User: The target is a DUF3303 domain-containing protein from Pseudomonadota: MYFFAEHRHTGATCFSKDESKTVLFDNLITEANEHGVKIHQFLKCAPEHRFFFVLEAEDYQAIHNFFQQVFTLGDIEIVPAISAL

The starting antibody Fv is: VH: DVQLQESGPSLVKPSQTLSLTCSVTGDLFRYLSWSWIRKFPGNRLEYMGFVDSDGSTNYNPSLKSRISITRDTSKNQYYLDLNSVTTEDTATYYCANKGGDYWGQGTLVTVSA VL: DIVLTQSPATLSVTPGNSVSLSCRASQSVDNFLHWYQQKSHESPRLLIKYATQLKSGIPSRFSGSGSGTDFTLSINSVETEDFGMYFCQQFLEAPLTFGGGTKLEIK

Here is the predicted structure of the unmutated complex.
Amino acid sequence: MYFFAEHRHTGATCFSKDESKTVLFDNLITEANEHGVKIHQFLKCAPEHRFFFVLEAEDYQAIHNFFQQVFTLGDIEIVPAISAL
Amino acid sequence: DVQLQESGPSLVKPSQTLSLTCSVTGDLFRYLSWSWIRKFPGNRLEYMGFVDSDGSTNYNPSLKSRISITRDTSKNQYYLDLNSVTTEDTATYYCANKGGDYWGQGTLVTVSA
Amino acid sequence: DIVLTQSPATLSVTPGNSVSLSCRASQSVDNFLHWYQQKSHESPRLLIKYATQLKSGIPSRFSGSGSGTDFTLSINSVETEDFGMYFCQQFLEAPLTFGGGTKLEIK
């Protein structure tokens, strides 16, 4: 299944200078396979504090587990999708 | 899979610039932050710095203005330049992602006249 | 800079016995600490993430504990392939720093 996901935080909660939190996102990307998640796209819109993901996984549980480490760093919207191509 | 390989000279003269390249396989290169780490004789590791996905950098203050780390996403490569080297810069140089999941095999660089 | 002090500097052990390696931080790093193994002529290998999380593919005889300033890497029933250097690394704040290492050697 495909999923479109968006992580959003605010200027007040921005962690771009916090190494412990930015390392969490680096590890998130490298741990994707351990959760059965394939990352097709990962885009950062830094001025708006938004990260966008196009993901592929077996089910929502895999997506939940993939994002679990960063649940407290901002809001995550997850939309299941099918490929039109 | 992600694989990293350091390349560059094994011998550099004092006062010259040490330049290394890390070549990275796979499609995760553009998403990750990339670092250089060195291991001195005597097994001491030093985190030299990293370059983030947007090109911003963070350098160990011990290296001050001598260090430059850059990346080229079109080539899946990132680079180390260390200026004005001395024999104290003799070490095995590793490339790695910032999170520490992937490491190159390391390249020994000797600084001697 | 956050200083990580590892002890002992060298630990001699007979295969089959268990050991614990210590890492102490100069200030709290919460759980933002990784453990690495480096065997002779090899690159560092990530063993333990976030002080306690075993990295996928690492044998279950390895475990990590602690938080704040005091951390422990434990190896139950050491195998001959486990000999080498062990490093802790903090990532709470820049510059990211390593401990001085513990050499695990055969007794």

Where is the site?

Reply: It centres on the target's helical stretch from E19 to E34, with loop residues S16 to D18, K44 and Q69 nearby. Each chain is numbered sequentially. All structures and outcomes here are computed, not measured.

User: Is heavy-chain Y102->G predicted to be better, worse or a tie?

Reply: Far worse, so the parent stays. This CDR-H3 tyrosine rests against target T30, and with glycine no reliable pose emerges. The ring may also support the loop's shape.

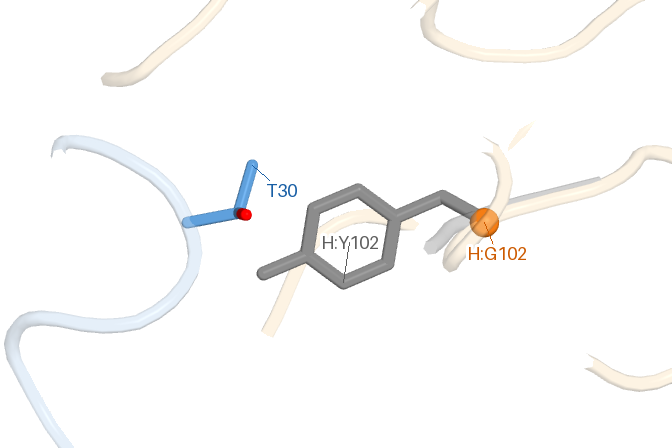
Heavy-chain Y102->G laid onto the parent's pose near T30, with the old side chain gray, the new orange and target residues blue. Each close-up shows one of several predicted models, with close polar atoms joined by dashes; the discussion ignores those that don't recur across predictions.

User: How would heavy-chain Y31->M/D101->Y change engagement with the target?

Reply: It strengthens predicted engagement and becomes the parent. In CDR-H1, M31 keeps target I39 and F42, trading Q41 and a hydrogen bond for I29. In CDR-H3, D101 sat near the like-charged target D26; Y101 lies along N27, T30 and E31, hydrogen-bonding to E31. Relieving that repulsion may help.

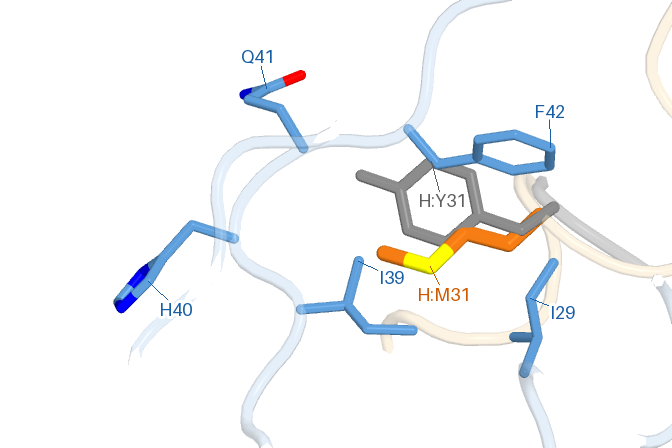
Heavy-chain Y31->M beside target I29, I39, H40, Q41 and F42.

User: Should I expect heavy-chain S56->D to boost binding?

Reply: No, expect about the same, so the parent stays. This CDR-H2 serine has no steady contact, while aspartate forms a salt bridge with target K17. Perhaps shedding water offsets the attraction.

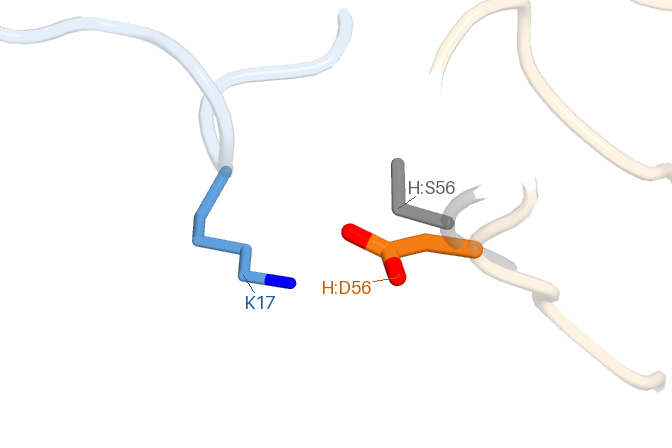
Heavy-chain S56->D beside target K17.

User: Does heavy-chain D52->G with light-chain K49->L leave binding intact?

Reply: No, predicted binding suffers, and both are dropped. CDR-H2 D52 loses its salt bridge to target K44, and framework K49 loses its own to E31. Neither replacement holds a contact, and either loss could be responsible.

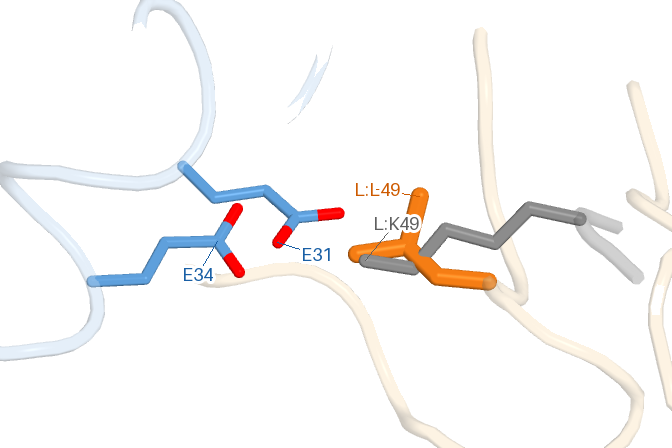
Light-chain K49->L near target E31 and E34.

User: What is the expected outcome of heavy-chain R30->D/G99->E?

Reply: Probably diminished binding, so the parent stays. Position 30 makes no steady contact either way. In CDR-H3, G99 only grazes target D26 and N27, whereas glutamate presses against both, plus V23 and T30. Despite new hydrogen bonds, an acid beside D26 may be costly.

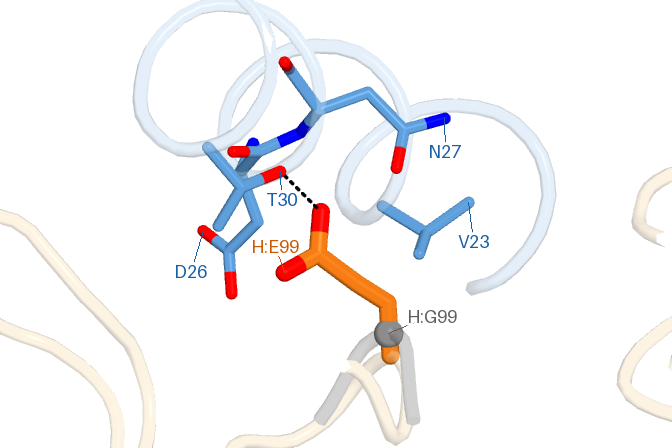
Heavy-chain G99->E among target V23, D26, N27 and T30.

User: How would you tag light-chain F32->Y/L92->A?

Reply: A predicted tie, not carried forward. Either ring at CDR-L1 position 32 meets target S20, and CDR-L3 position 92 only skims the target before and after.

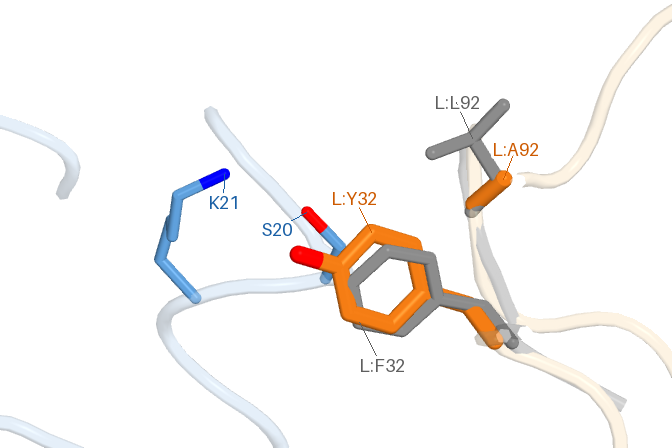
Light-chain F32->Y/L92->A near target S20 and K21.

User: What would heavy-chain N97->L/Y102->K with light-chain K49->S do to engagement?

Reply: Predicted engagement weakens greatly, so the parent stays. The parent's N97 brushes target D26 and T30, Y102 leans on T30, and K49 pairs with E31. The variant has no dependable pose. Y102 is again a suspect, but the changes cannot be separated.

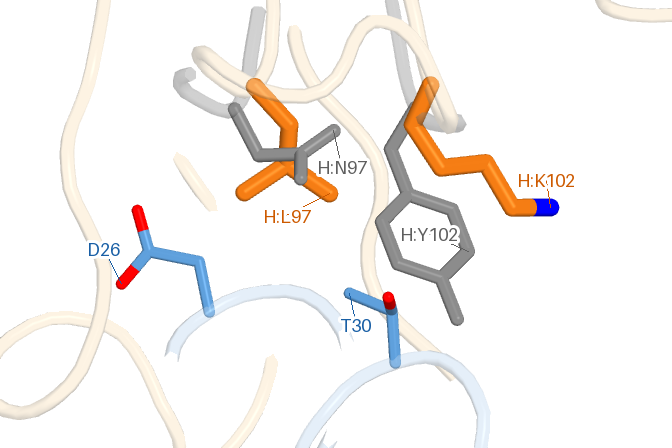
Heavy-chain N97->L/Y102->K with target D26 and T30.

User: Should light-chain L96->F boost binding?

Reply: Yes, a boost is predicted, and this becomes the parent. The CDR-L3 leucine reaches only target E19, while the larger ring also covers V23. That nonpolar contact apparently outweighs the loss of heavy-chain K98's salt bridge to E19.

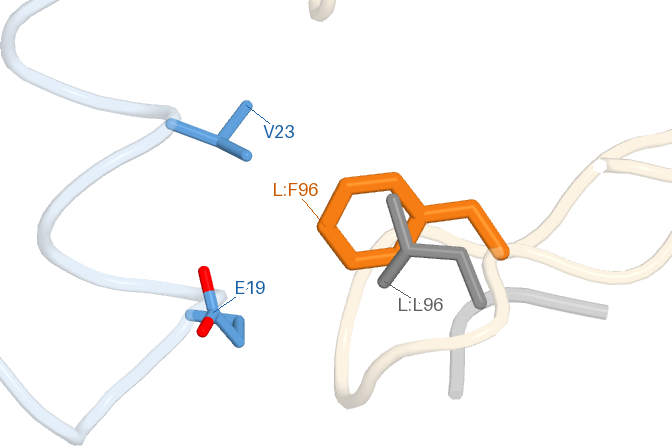
Light-chain L96->F beside target E19 and V23.

User: Does binding survive heavy-chain Y101->D intact?

Reply: No, predicted binding is impaired, so Y101 stays. Aspartate contacts only target T30, giving up the ring's contact with N27 and E31 and its hydrogen bond to E31. This lone reversal shows that the predictions prefer tyrosine here, plausibly for its reach and neutrality beside an acidic helix.

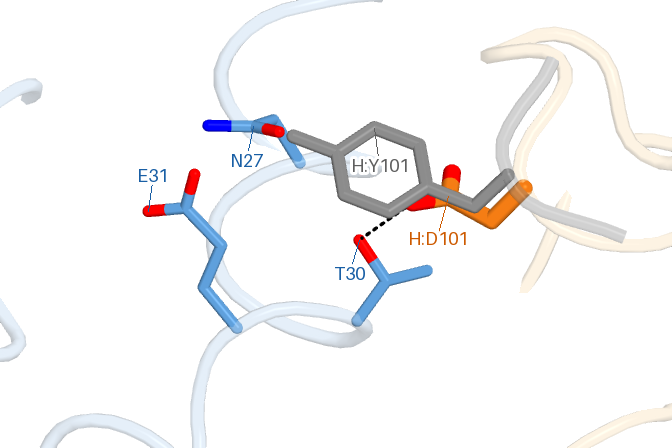
Heavy-chain Y101->D beside target N27, T30 and E31.

User: What is expected from heavy-chain R30->S?

Reply: Probably unchanged binding, and the parent stays. The CDR-H1 arginine only brushes target H40, Q41 and F42, so little is lost when serine falls short of them.

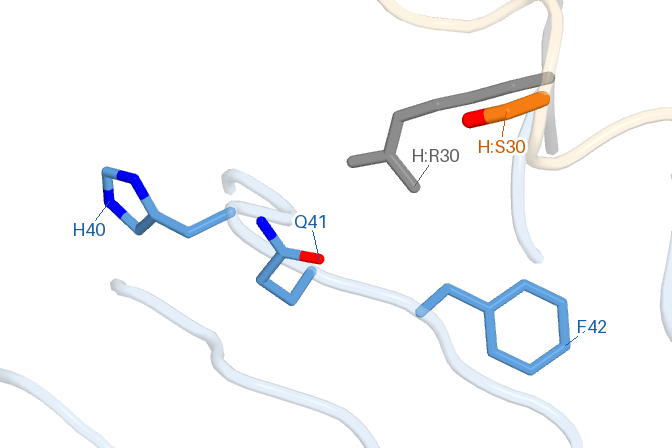
Heavy-chain R30->S near target H40, Q41 and F42.

User: Better, worse or tie for heavy-chain M31->K/D54->E/N58->G/K98->L?

Reply: Better in the predictions, and all are carried forward. CDR-H3 K98 lay against target V23 and D26; leucine nestles against E19, T22 and V23. K31 gives up methionine's nonpolar contacts, and position 54 still has no steady partner. G58 loses a hydrogen bond to E19, while heavy-chain Y47 gains one. Leucine's fit is a plausible cause, though not isolated. Heavy-chain Y102 also leaves T30, suggesting that contact is dispensable.

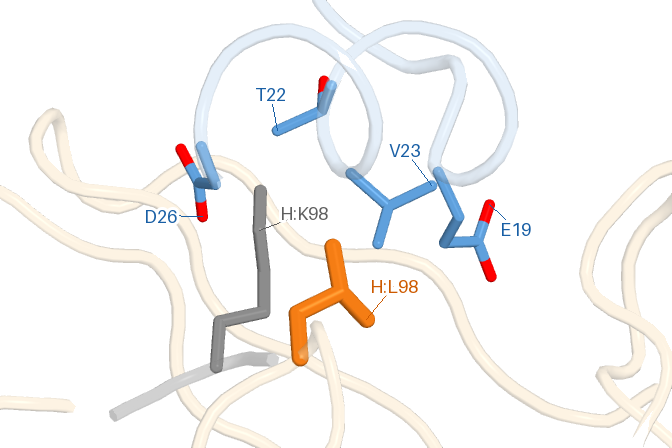
Heavy-chain K98->L among target E19, T22, V23 and D26.

User: How would light-chain F91->Q/L92->N/A94->G affect engagement?

Reply: Modelled engagement strengthens, making this the parent. In CDR-L3, Q91 meets target V23 where phenylalanine met L24, N92 loses a backbone hydrogen bond to S20, and G94 withdraws from E19. Heavy-chain Y47 now lies against E19, and heavy-chain F50 against K17. Smaller residues may allow closer seating, but the contacts do not clearly explain the gain.

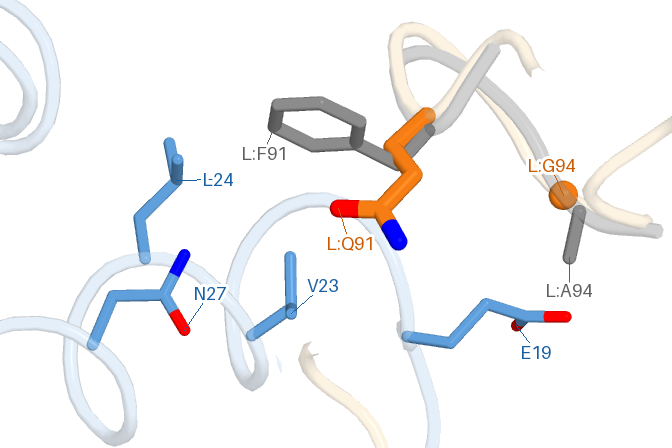
Light-chain F91->Q/A94->G near target E19, V23, L24 and N27.

User: Should I expect a boost from heavy-chain S33->R/T57->P with light-chain Q91->N?

Reply: No, expect little difference, and the parent stays. CDR-H1 S33 already hydrogen-bonds to target D26. Arginine adds a salt bridge there and reaches T22, but approaches the positive K44. P57 loses a faint touch on K17, and N91 loosens from V23. Gains and losses may cancel.

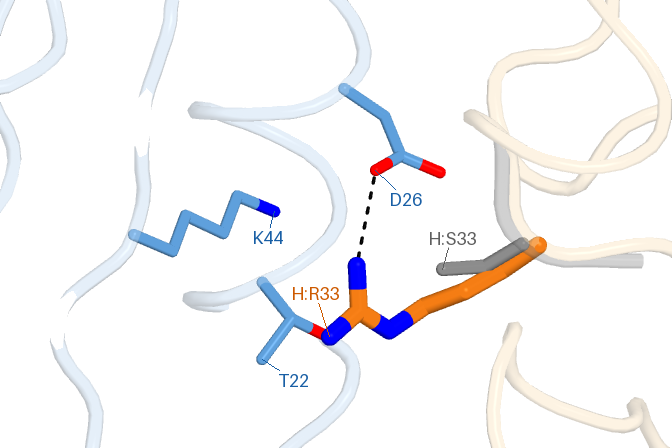
Heavy-chain S33->R among target T22, D26 and K44.

User: Does heavy-chain L32->K with light-chain G94->P preserve binding?

Reply: No, predicted binding falls sharply, and both are dropped. CDR-H1 L32 sits snugly against target D26, I29 and T30; lysine replaces that with hydrogen bonds to T30 and the D26 backbone. P94 presses on E19 and S20, which glycine only skims. Lost nonpolar contact is a likely cause, though proline may also strain its loop.

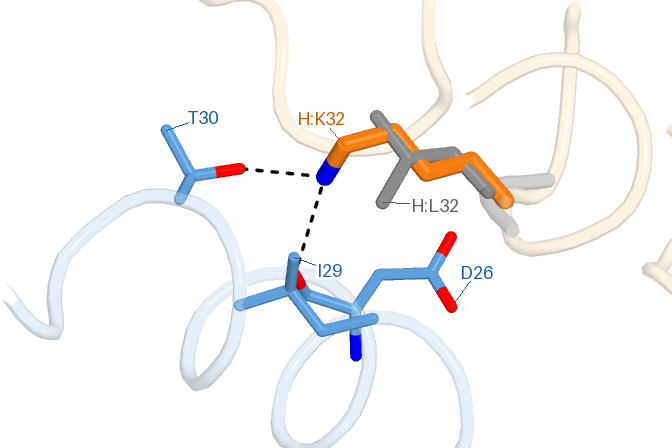
Heavy-chain L32->K beside target D26, I29 and T30.

User: What outcome is expected for heavy-chain L32->V/G58->I/G99->N with light-chain F32->Y?

Reply: Probably diminished binding, so the parent stays. The shorter V32 retains only target I29. I58 and N99 add bulk against E19 and N27, and light-chain Y32 extends beyond L24 to K21 and Q69. The pose shifts, and heavy-chain S33 loses its backbone hydrogen bond to D26. Poorer filling at heavy-chain 32, or crowding where the glycines were, could be responsible.

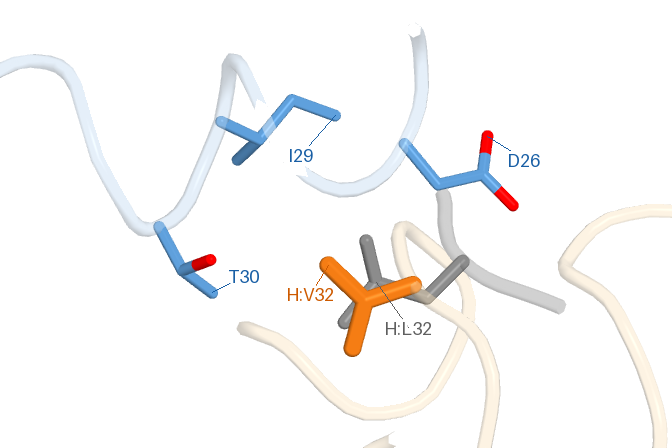
Heavy-chain L32->V beside target D26, I29 and T30.

User: How would you tag heavy-chain S56->D with light-chain F32->L/K55->N/Q91->F?

Reply: A predicted tie, so the parent stays. D56 gains a hydrogen bond to target S16, and position 55 remains marginal near E34. Light-chain L32 pulls back from L24 while F91 covers it along with V23, so one ring may stand in for the other.

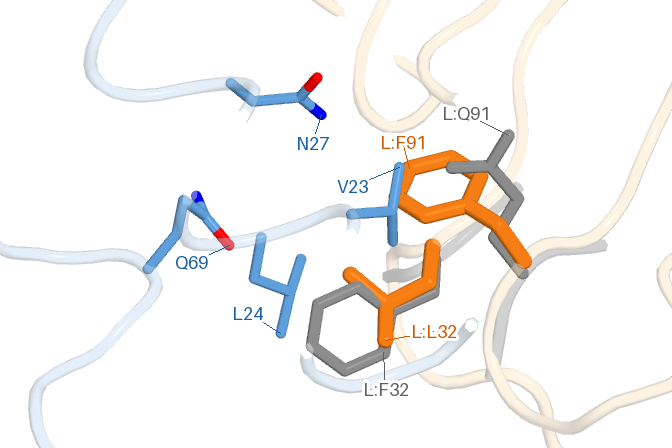
Light-chain F32->L/Q91->F near target V23, L24, N27 and Q69.

User: Which design is best overall?

Reply: The last parent, predicted to be far better than the start, with a confidently modelled interface. It carries heavy-chain Y31->K/D54->E/N58->G/K98->L/D101->Y and light-chain F91->Q/L92->N/A94->G/L96->F: VH: DVQLQESGPSLVKPSQTLSLTCSVTGDLFRKLSWSWIRKFPGNRLEYMGFVDSEGSTGYNPSLKSRISITRDTSKNQYYLDLNSVTTEDTATYYCANLGGYYWGQGTLVTVSA VL: DIVLTQSPATLSVTPGNSVSLSCRASQSVDNFLHWYQQKSHESPRLLIKYATQLKSGIPSRFSGSGSGTDFTLSINSVETEDFGMYFCQQQNEGPFTFGGGTKLEIK

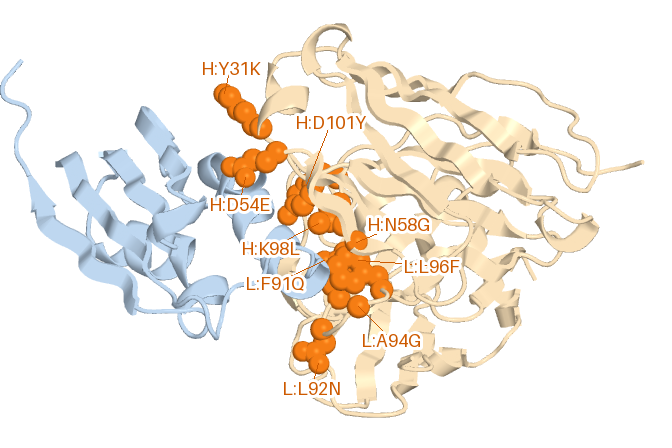
The final complex, with the target pale blue, the binder pale orange and side chains that differ from the start as orange spheres.

User: What does this target want from a binder?

Reply: The predictions favor nonpolar cover along its helix: light-chain F96 and heavy-chain L98 over E19 and V23, heavy-chain F50 by T22, heavy-chain L32 against I29, and heavy-chain Y101 across T30 and E31. Polar partners complete the fit, with heavy-chain S33 at D26, light-chain Y50 at N27, and light-chain K49 at E31 and E34. Single changes support F96 and Y101; most other preferences are inferred from combinations or contacts.

They disfavor removing heavy-chain Y102, placing an acid at heavy-chain 101 and probably 99, and possibly shortening or charging heavy-chain L32 or replacing light-chain K49. Added polar contacts at the rim, as at heavy-chain 56, bring no predicted gain.